Interviewer: A phenylalanine stands out at this site, on a strand just before a loop carrying arginine, serine and valine. It belongs to a Jannaschia protein of the sarcosine oxidase gamma subunit family, and the binder is a nanobody.

The target sequence: MSEITRVTDLGMITLRGDLATLSGAVEAATGCDAPDTRMMTASGDFRCLWMSPDELLVTCRRDDASELARRLSAALSDGFATVAEVTDARAVFDVSGPHRAAALAKLMPVDFAALAEAEVRRTRLAQVAAACWDEGDRYRVVCFRSVQDYVEAALRNAARGPFPAAFRA

The starting nanobody: QVQLVETGGGLVQPGGSLKLSCAASGSTSGIYVMGWYRQAPGKQRELVATMMSDGYISSEDSVKGRFTISRDNAKNTVYLQMNSLKPEDTAVYYCNAVKETEYGTEYWGQGTQVTVSS

Folding the sequences together gives this model.
Amino acid sequence: MSEITRVTDLGMITLRGDLATLSGAVEAATGCDAPDTRMMTASGDFRCLWMSPDELLVTCRRDDASELARRLSAALSDGFATVAEVTDARAVFDVSGPHRAAALAKLMPVDFAALAEAEVRRTRLAQVAAACWDEGDRYRVVCFRSVQDYVEAALRNAARGPFPAAFRA
Amino acid sequence: QVQLVETGGGLVQPGGSLKLSCAASGSTSGIYVMGWYRQAPGKQRELVATMMSDGYISSEDSVKGRFTISRDNAKNTVYLQMNSLKPEDTAVYYCNAVKETEYGTEYWGQGTQVTVSS
């Protein structure tokens, strides 16, 4: 049985700019290595996600987000990077259970059977932009908060069976 | 690029009404959701109400029945009719839009102040 959980304890900081420069600051602040294209890295509670050719998303405990954003802003203050805490501008959902891949495949153009460990897919979910990645026992989905109710409804509907055997990859 | 310009803020007495307007200009093709957030001093920015291009509306429970979001699609303009205003509605109100691009692009306005006090 797939389950949809709203995640409320995650802090999020978006960074835009030259990825090598951004990654250096993120590594110094969090210990996360620079992610390869469409990949994420991790260090303790921190994740650093490749989101686009000029964007990283850093996730952390919600209580750490404000200070981390300040540290990153200071480290990148020479004018070509943008650092913003987006904790309250994003919505995050976990999709768990044995049919989690089949549920998400109803909504996202992602071959979950071929998804690499630590791969991040930023693409559409139904009709809106979202990103998803594997957290081991669940997939994590992030979207703009302005579409949070649409995404939650879509996820909960997709989590209901039946699931064809072809989705069991 | 998309620019969002908010208008309609101001000072109003408790129980009063205001209508906020947000006009989107520039490369507006592909905007699929517009809406309003607000931020009171010392508080986190919070979602107030949104409307998707298909008409789907979402709003915060504390404003349901008092605030109504509406849209003029021909003008790429969204409105927030705020009735029965309370001092706790005092905040900077920000327009927000998301445009369909390869990765989704979010835009913010500069904000308009709403102050509810006697």

How do they meet?

Designer: The structures and binding effects here are all computed predictions, not measurements. Numbering runs sequentially along each chain, without an antibody scheme.

That phenylalanine is the target's Phe144, and the binder's Val98 and Glu106, both in the CDR3 loop, rest against it. The binder's CDR1, CDR2 and framework surround the target's Ser146, while CDR2 also reaches a target helix bearing Asp149 and Tyr150. Each design makes one edit to the parent, meaning the best binder so far, and is compared with it.

Interviewer: What happens with Val33Leu, in CDR1?

Designer: Predicted affinity falls sharply. Valine sits against the target's Ser146 and Val147, whereas the leucine design has no reliable placement. Both side chains are hydrophobic, so leucine's extra reach may be the difficulty.

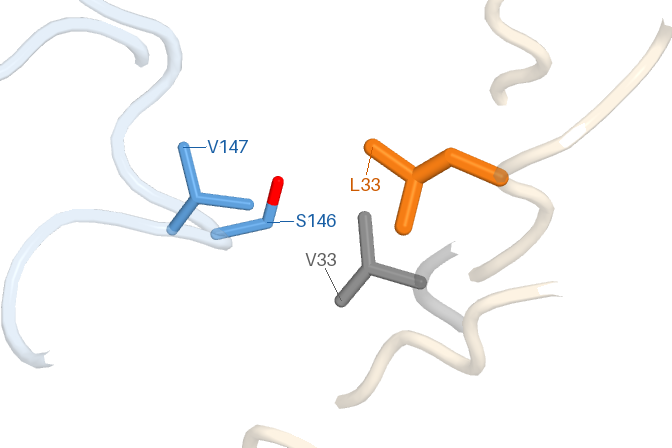
Val33Leu, with the old side chain in gray, the new one in orange, and target Ser146 and Val147 in blue. Here and below, any dashes link polar atoms that lie close in one sampled model; a bond that most other predictions lack is treated as absent in the text.

Interviewer: And Glu106Ile, in CDR3?

Designer: It scores far below the parent. Glutamate forms a salt bridge with the target's Arg90 while lying against Phe144. Isoleucine offers hydrocarbon but no charge, which plausibly explains the drop, though the resulting complex is too uncertain to inspect.

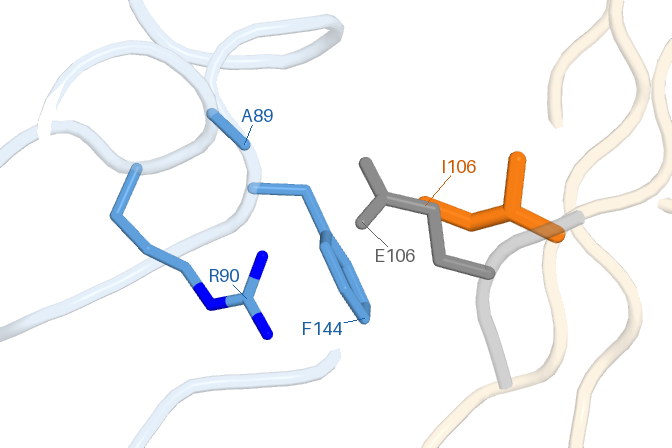
Glu106Ile beside target Ala89, Arg90 and Phe144.

Interviewer: How does Val98Phe fare, in the same loop?

Designer: It ranks far worse. Valine touches the target's Phe144, and although two aromatic rings can stack, no dependable binding arrangement emerges. There may be too little room for a second ring.

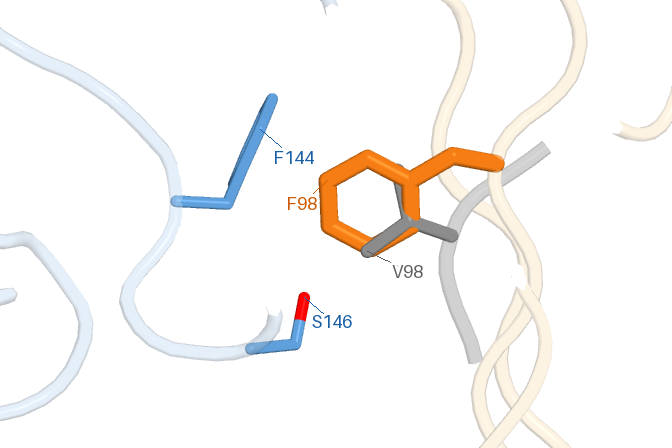
Val98Phe with target Phe144 and Ser146.

Interviewer: What about Glu106Pro?

Designer: Predicted affinity is much lower, and the binder's position is uncertain. Proline restricts the backbone and, like isoleucine, cannot pair with the target's Arg90. The missing carboxylate is the simplest explanation covering both.

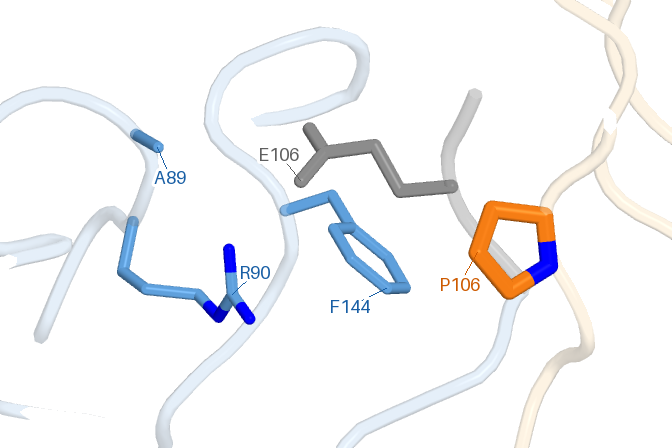
Glu106Pro near target Ala89, Arg90 and Phe144.

Interviewer: What does Tyr56Trp do in CDR2?

Designer: Predicted affinity rises, and this becomes the parent. Tyrosine leans on the target's Asp149, while tryptophan lies against Tyr150 and Ala153, a less polar part of the helix that probably suits its broad ring. Elsewhere, binder Met52 picks up target Val147, and binder Trp108 meets target Ala89.

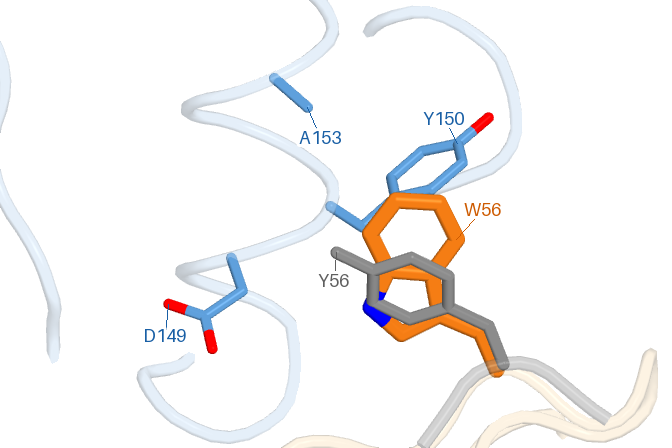
Tyr56Trp alongside target Asp149, Tyr150 and Ala153.

Interviewer: And Met52Phe, also in CDR2?

Designer: It ranks worse than the new parent. Phenylalanine keeps methionine's contacts with the target's Val147 and Tyr150 and adds Val128. Neighbouring contacts shift, with binder Val33 losing target Ser146 and binder Leu47 gaining it. A rigid ring may fit less comfortably than a flexible chain, even while touching more.

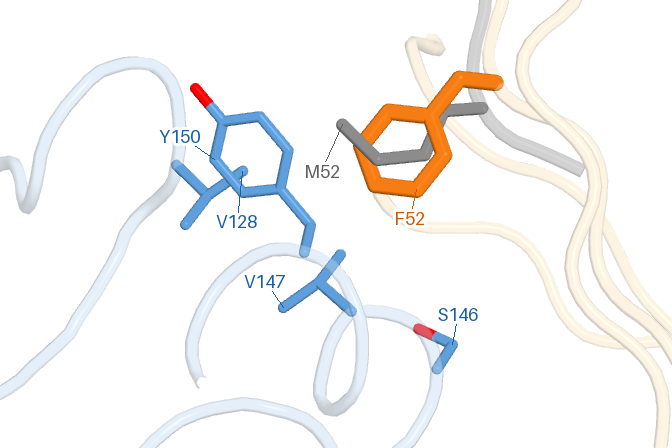
Met52Phe among target Val128, Ser146, Val147 and Tyr150.

Interviewer: Where does Val33His land?

Designer: Far below the parent, with no trustworthy model of the complex. A larger, polar ring replaces the valine against the target's Ser146 and Val147. Together with leucine, it suggests that space here is limited.

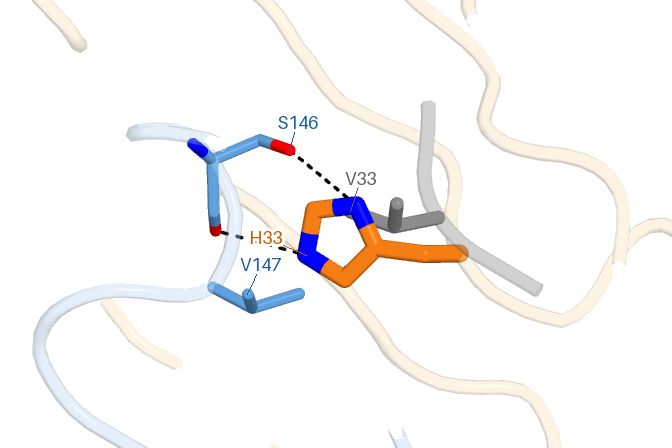
Val33His next to target Ser146 and Val147.

Interviewer: What comes of Met52Ile?

Designer: Predicted affinity falls steeply. Isoleucine still touches the target's Val147 and Tyr150, but binder Val33, Leu47 and Tyr103 lose contact with target Ser146, Arg145 and Trp50, respectively. Branching near the backbone may disturb the surrounding fit, so both replacements point toward slender, adaptable methionine.

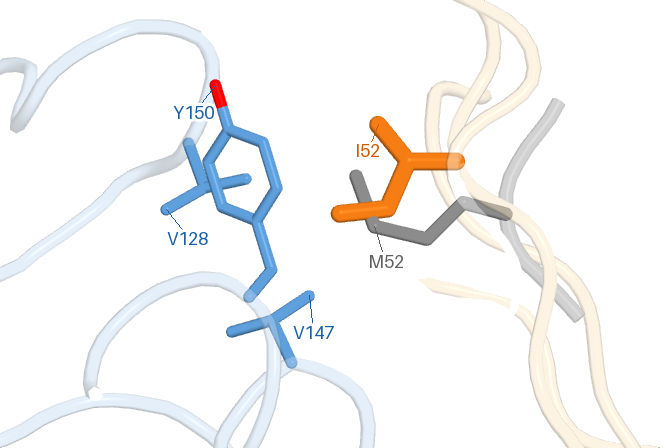
Met52Ile with target Val128, Val147 and Tyr150.

Interviewer: How about Asn96Arg, at the base of CDR3?

Designer: That design ranks far worse. Asparagine only grazes the target's Ser146, yet with arginine the binder cannot be placed with confidence. A light contact need not mean there is room for a long, charged side chain, and the target's nearby Arg90 and Arg145 might repel it.

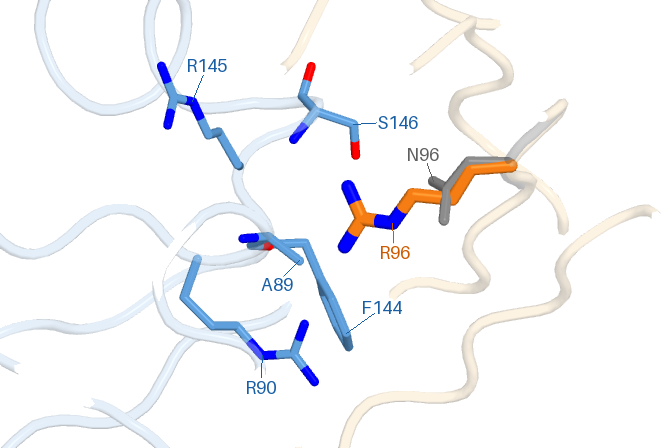
Asn96Arg laid onto the earlier design's pose, with target Ala89, Arg90, Phe144, Arg145 and Ser146.

Interviewer: What is the result of Val98Ile?

Designer: It scores above the parent and is carried forward with Tyr56Trp. Isoleucine keeps the contact with the target's Phe144, and its extra carbon may fill the space more snugly. The binder's Tyr37 and Asn96 also gain hydrogen bonds to target Ser146, although binder Val33 no longer touches that serine.

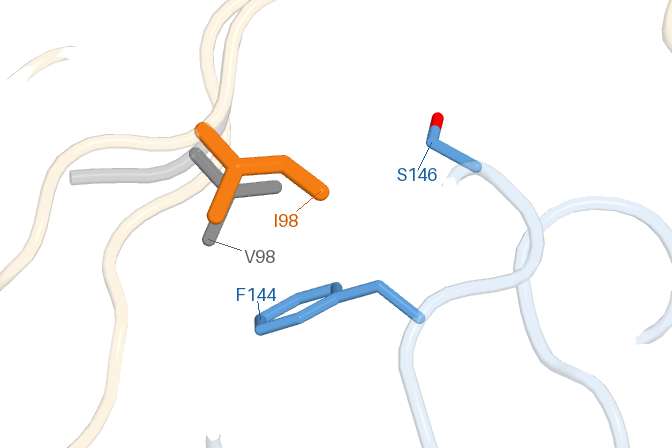
Val98Ile beside target Phe144 and Ser146.

Interviewer: And Tyr32Phe, in CDR1?

Designer: Predicted affinity is about the same, so the parent stays. Either ring rests on the target's Val128, suggesting that the hydroxyl adds little in this parent.

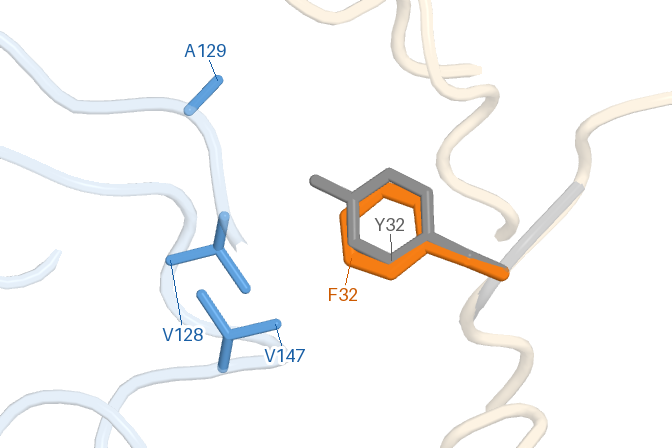
Tyr32Phe near target Val128, Ala129 and Val147.

Interviewer: What does Ser58Phe do in CDR2?

Designer: It ranks much worse. Serine touches the target's Asp149 and hydrogen bonds to it. Phenylalanine keeps only the touch, setting a bulky nonpolar ring beside a charged group that probably prefers water.

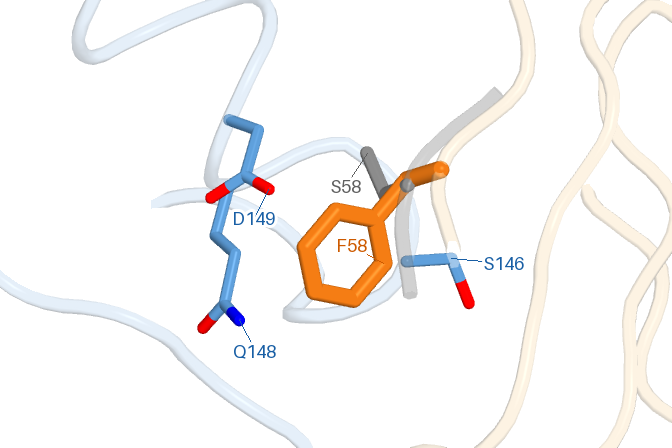
Ser58Phe with target Ser146, Gln148 and Asp149.

Interviewer: And Ser58Arg?

Designer: Predicted affinity is again far lower, even though arginine forms a salt bridge with the target's Asp149. Contacts rearrange elsewhere, and the binder's Tyr37 and Asn96 lose their recently gained hydrogen bonds to target Ser146. I infer that a large residue here unsettles the interface, even when its charge is complementary.

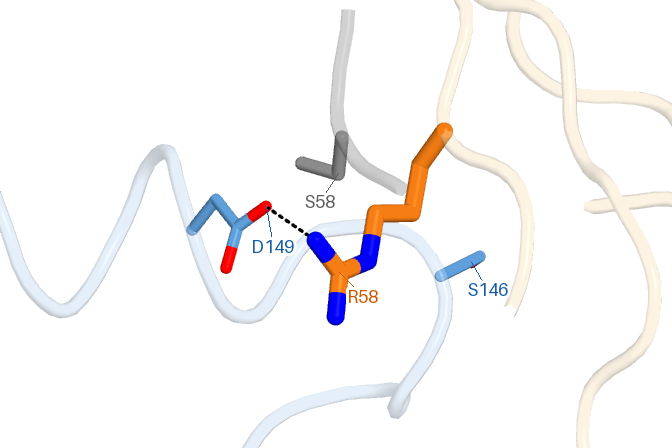
Ser58Arg beside target Ser146 and Asp149.

Interviewer: How does Gly104Asp, in CDR3, compare?

Designer: Predicted affinity is higher, making this the parent. Glycine only brushes the target's Arg122, Ala129 and Phe144. Aspartate forms a salt bridge with target Arg124, rests against Ala129 and makes a backbone hydrogen bond to Arg122. An acid seems well suited to these positively charged strands. Binder Glu100 also reaches target Arg124, and the gain comes despite binder Ser58 losing its hydrogen bond to target Asp149.

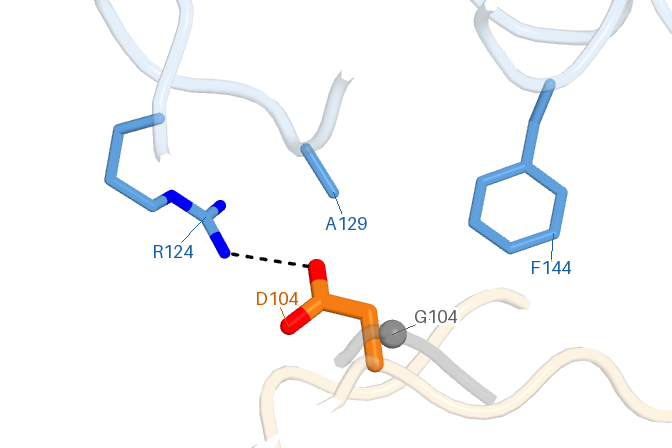
Gly104Asp among target Arg124, Ala129 and Phe144.

Interviewer: What about Thr50Ile, in CDR2?

Designer: It scores level with the parent and is not kept. Isoleucine still touches the target's Ser146 but gives up threonine's hydrogen bond to its backbone. Other changes may compensate, including a restored bond between binder Ser58 and target Asp149.

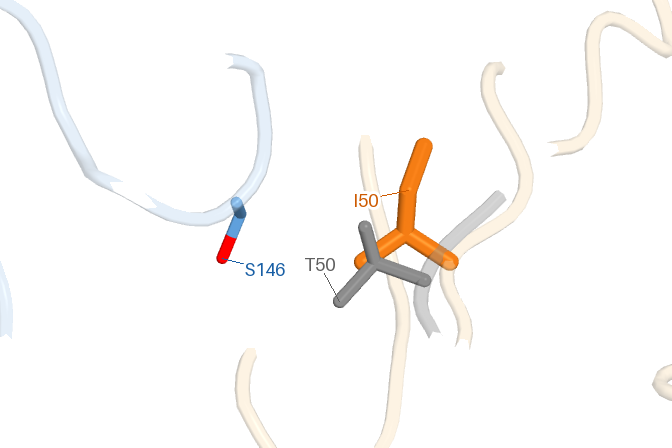
Thr50Ile next to target Ser146.

Interviewer: What happens with Trp56Phe?

Designer: Predicted affinity hardly moves, and tryptophan stays. The smaller ring keeps the target's Asp149 and Tyr150 but no longer reaches Ala153. Both rings touch Tyr150, unlike the original tyrosine, so that contact may matter more than ring size.

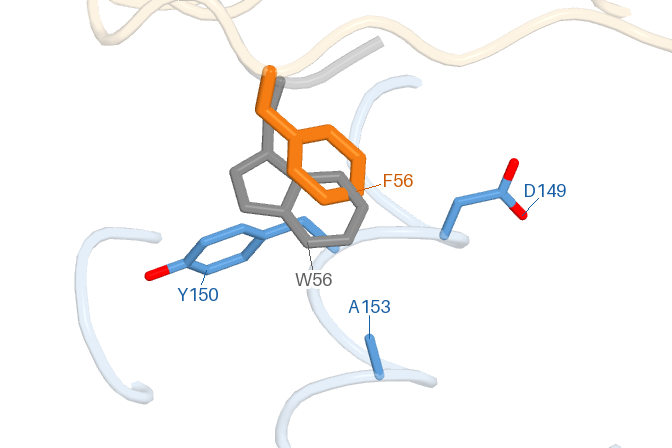
Trp56Phe alongside target Asp149, Tyr150 and Ala153.

Interviewer: How does Ile98Trp fare?

Designer: It scores far below the parent. Isoleucine fits against the target's Phe144, while tryptophan leaves the binding geometry unresolved. This echoes phenylalanine at the same position: there appears to be room for one carbon beyond valine, but not for an aromatic ring.

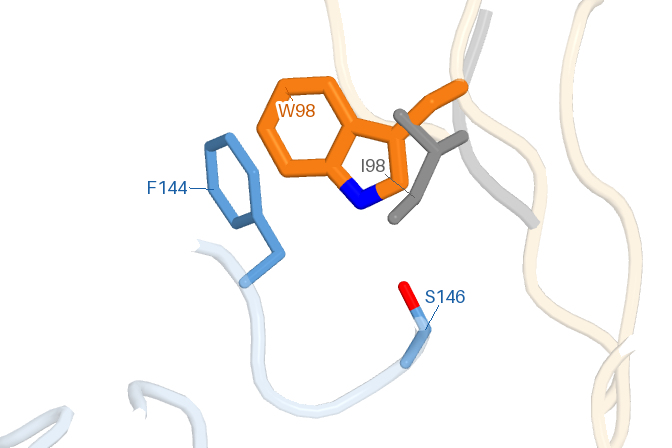
Ile98Trp with target Phe144 and Ser146.

Interviewer: And Asp54Thr, in CDR2?

Designer: It ranks about the same, leaving the parent in place. Both residues only skim the target's Gln127, as might be expected at the edge of an interface. Binder Tyr32 loses its hydrogen bond to the backbone of target Ala129, with no evident cost.

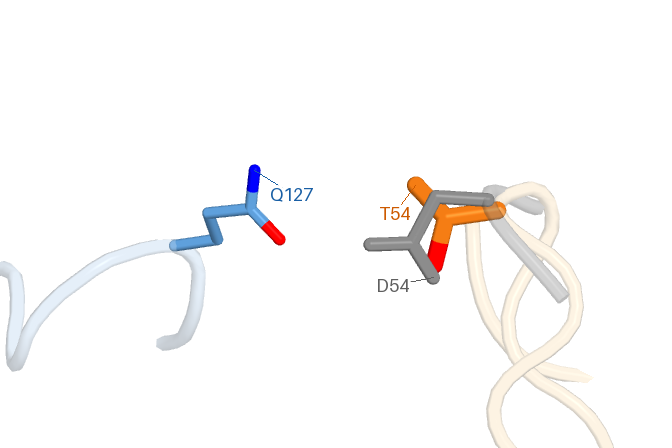
Asp54Thr near target Gln127.

Interviewer: Which design is best overall?

Designer: Tyr56Trp+Val98Ile+Gly104Asp. Its predicted affinity is far higher than the starting nanobody's, and its interface is modelled with confidence.

Its sequence: QVQLVETGGGLVQPGGSLKLSCAASGSTSGIYVMGWYRQAPGKQRELVATMMSDGWISSEDSVKGRFTISRDNAKNTVYLQMNSLKPEDTAVYYCNAIKETEYDTEYWGQGTQVTVSS

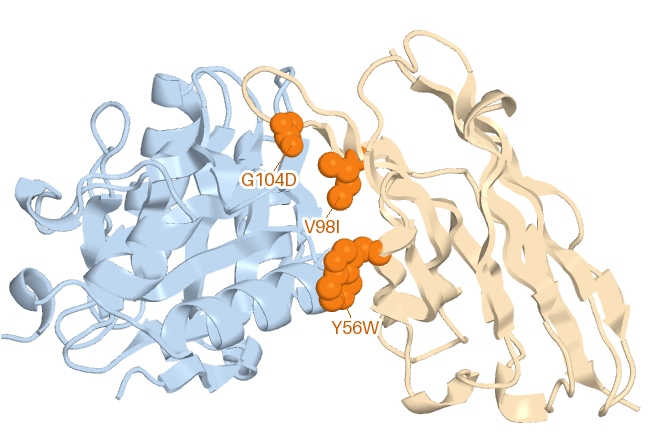
The whole final complex, with the target in pale blue, the binder in pale orange and the side chains of Tyr56Trp+Val98Ile+Gly104Asp as orange spheres.

Interviewer: What does this target want from a binder?

Designer: The predictions favor closely fitted hydrophobic side chains, with acids facing the target's arginines. In the binder's CDR3, that means isoleucine at 98 against target Phe144, aspartate at 104 for target Arg124, and glutamate at 106 for target Arg90. Around the target's Val147 and Tyr150, they favor a small valine at binder position 33, flexible methionine at 52, and tryptophan or phenylalanine at 56.

The binder's Tyr37, Thr50 and Asn96 hydrogen bond to target Ser146, though position 50 also accepts isoleucine. Binder positions 32 and 54 tolerate phenylalanine and threonine, respectively. Binder Tyr103 lies across the target's Trp50, Ser52, Pro53 and Arg122, and binder Arg45 pairs with target Asp88, but no edit tests either.

The predictions argue against removing the binder's acid at 106, putting an aromatic ring at 98, stiffening or branching the side chain at 52, and adding bulk at 33, 58 or 96. Even a new salt bridge appears to help only when the rest of the interface can accommodate it.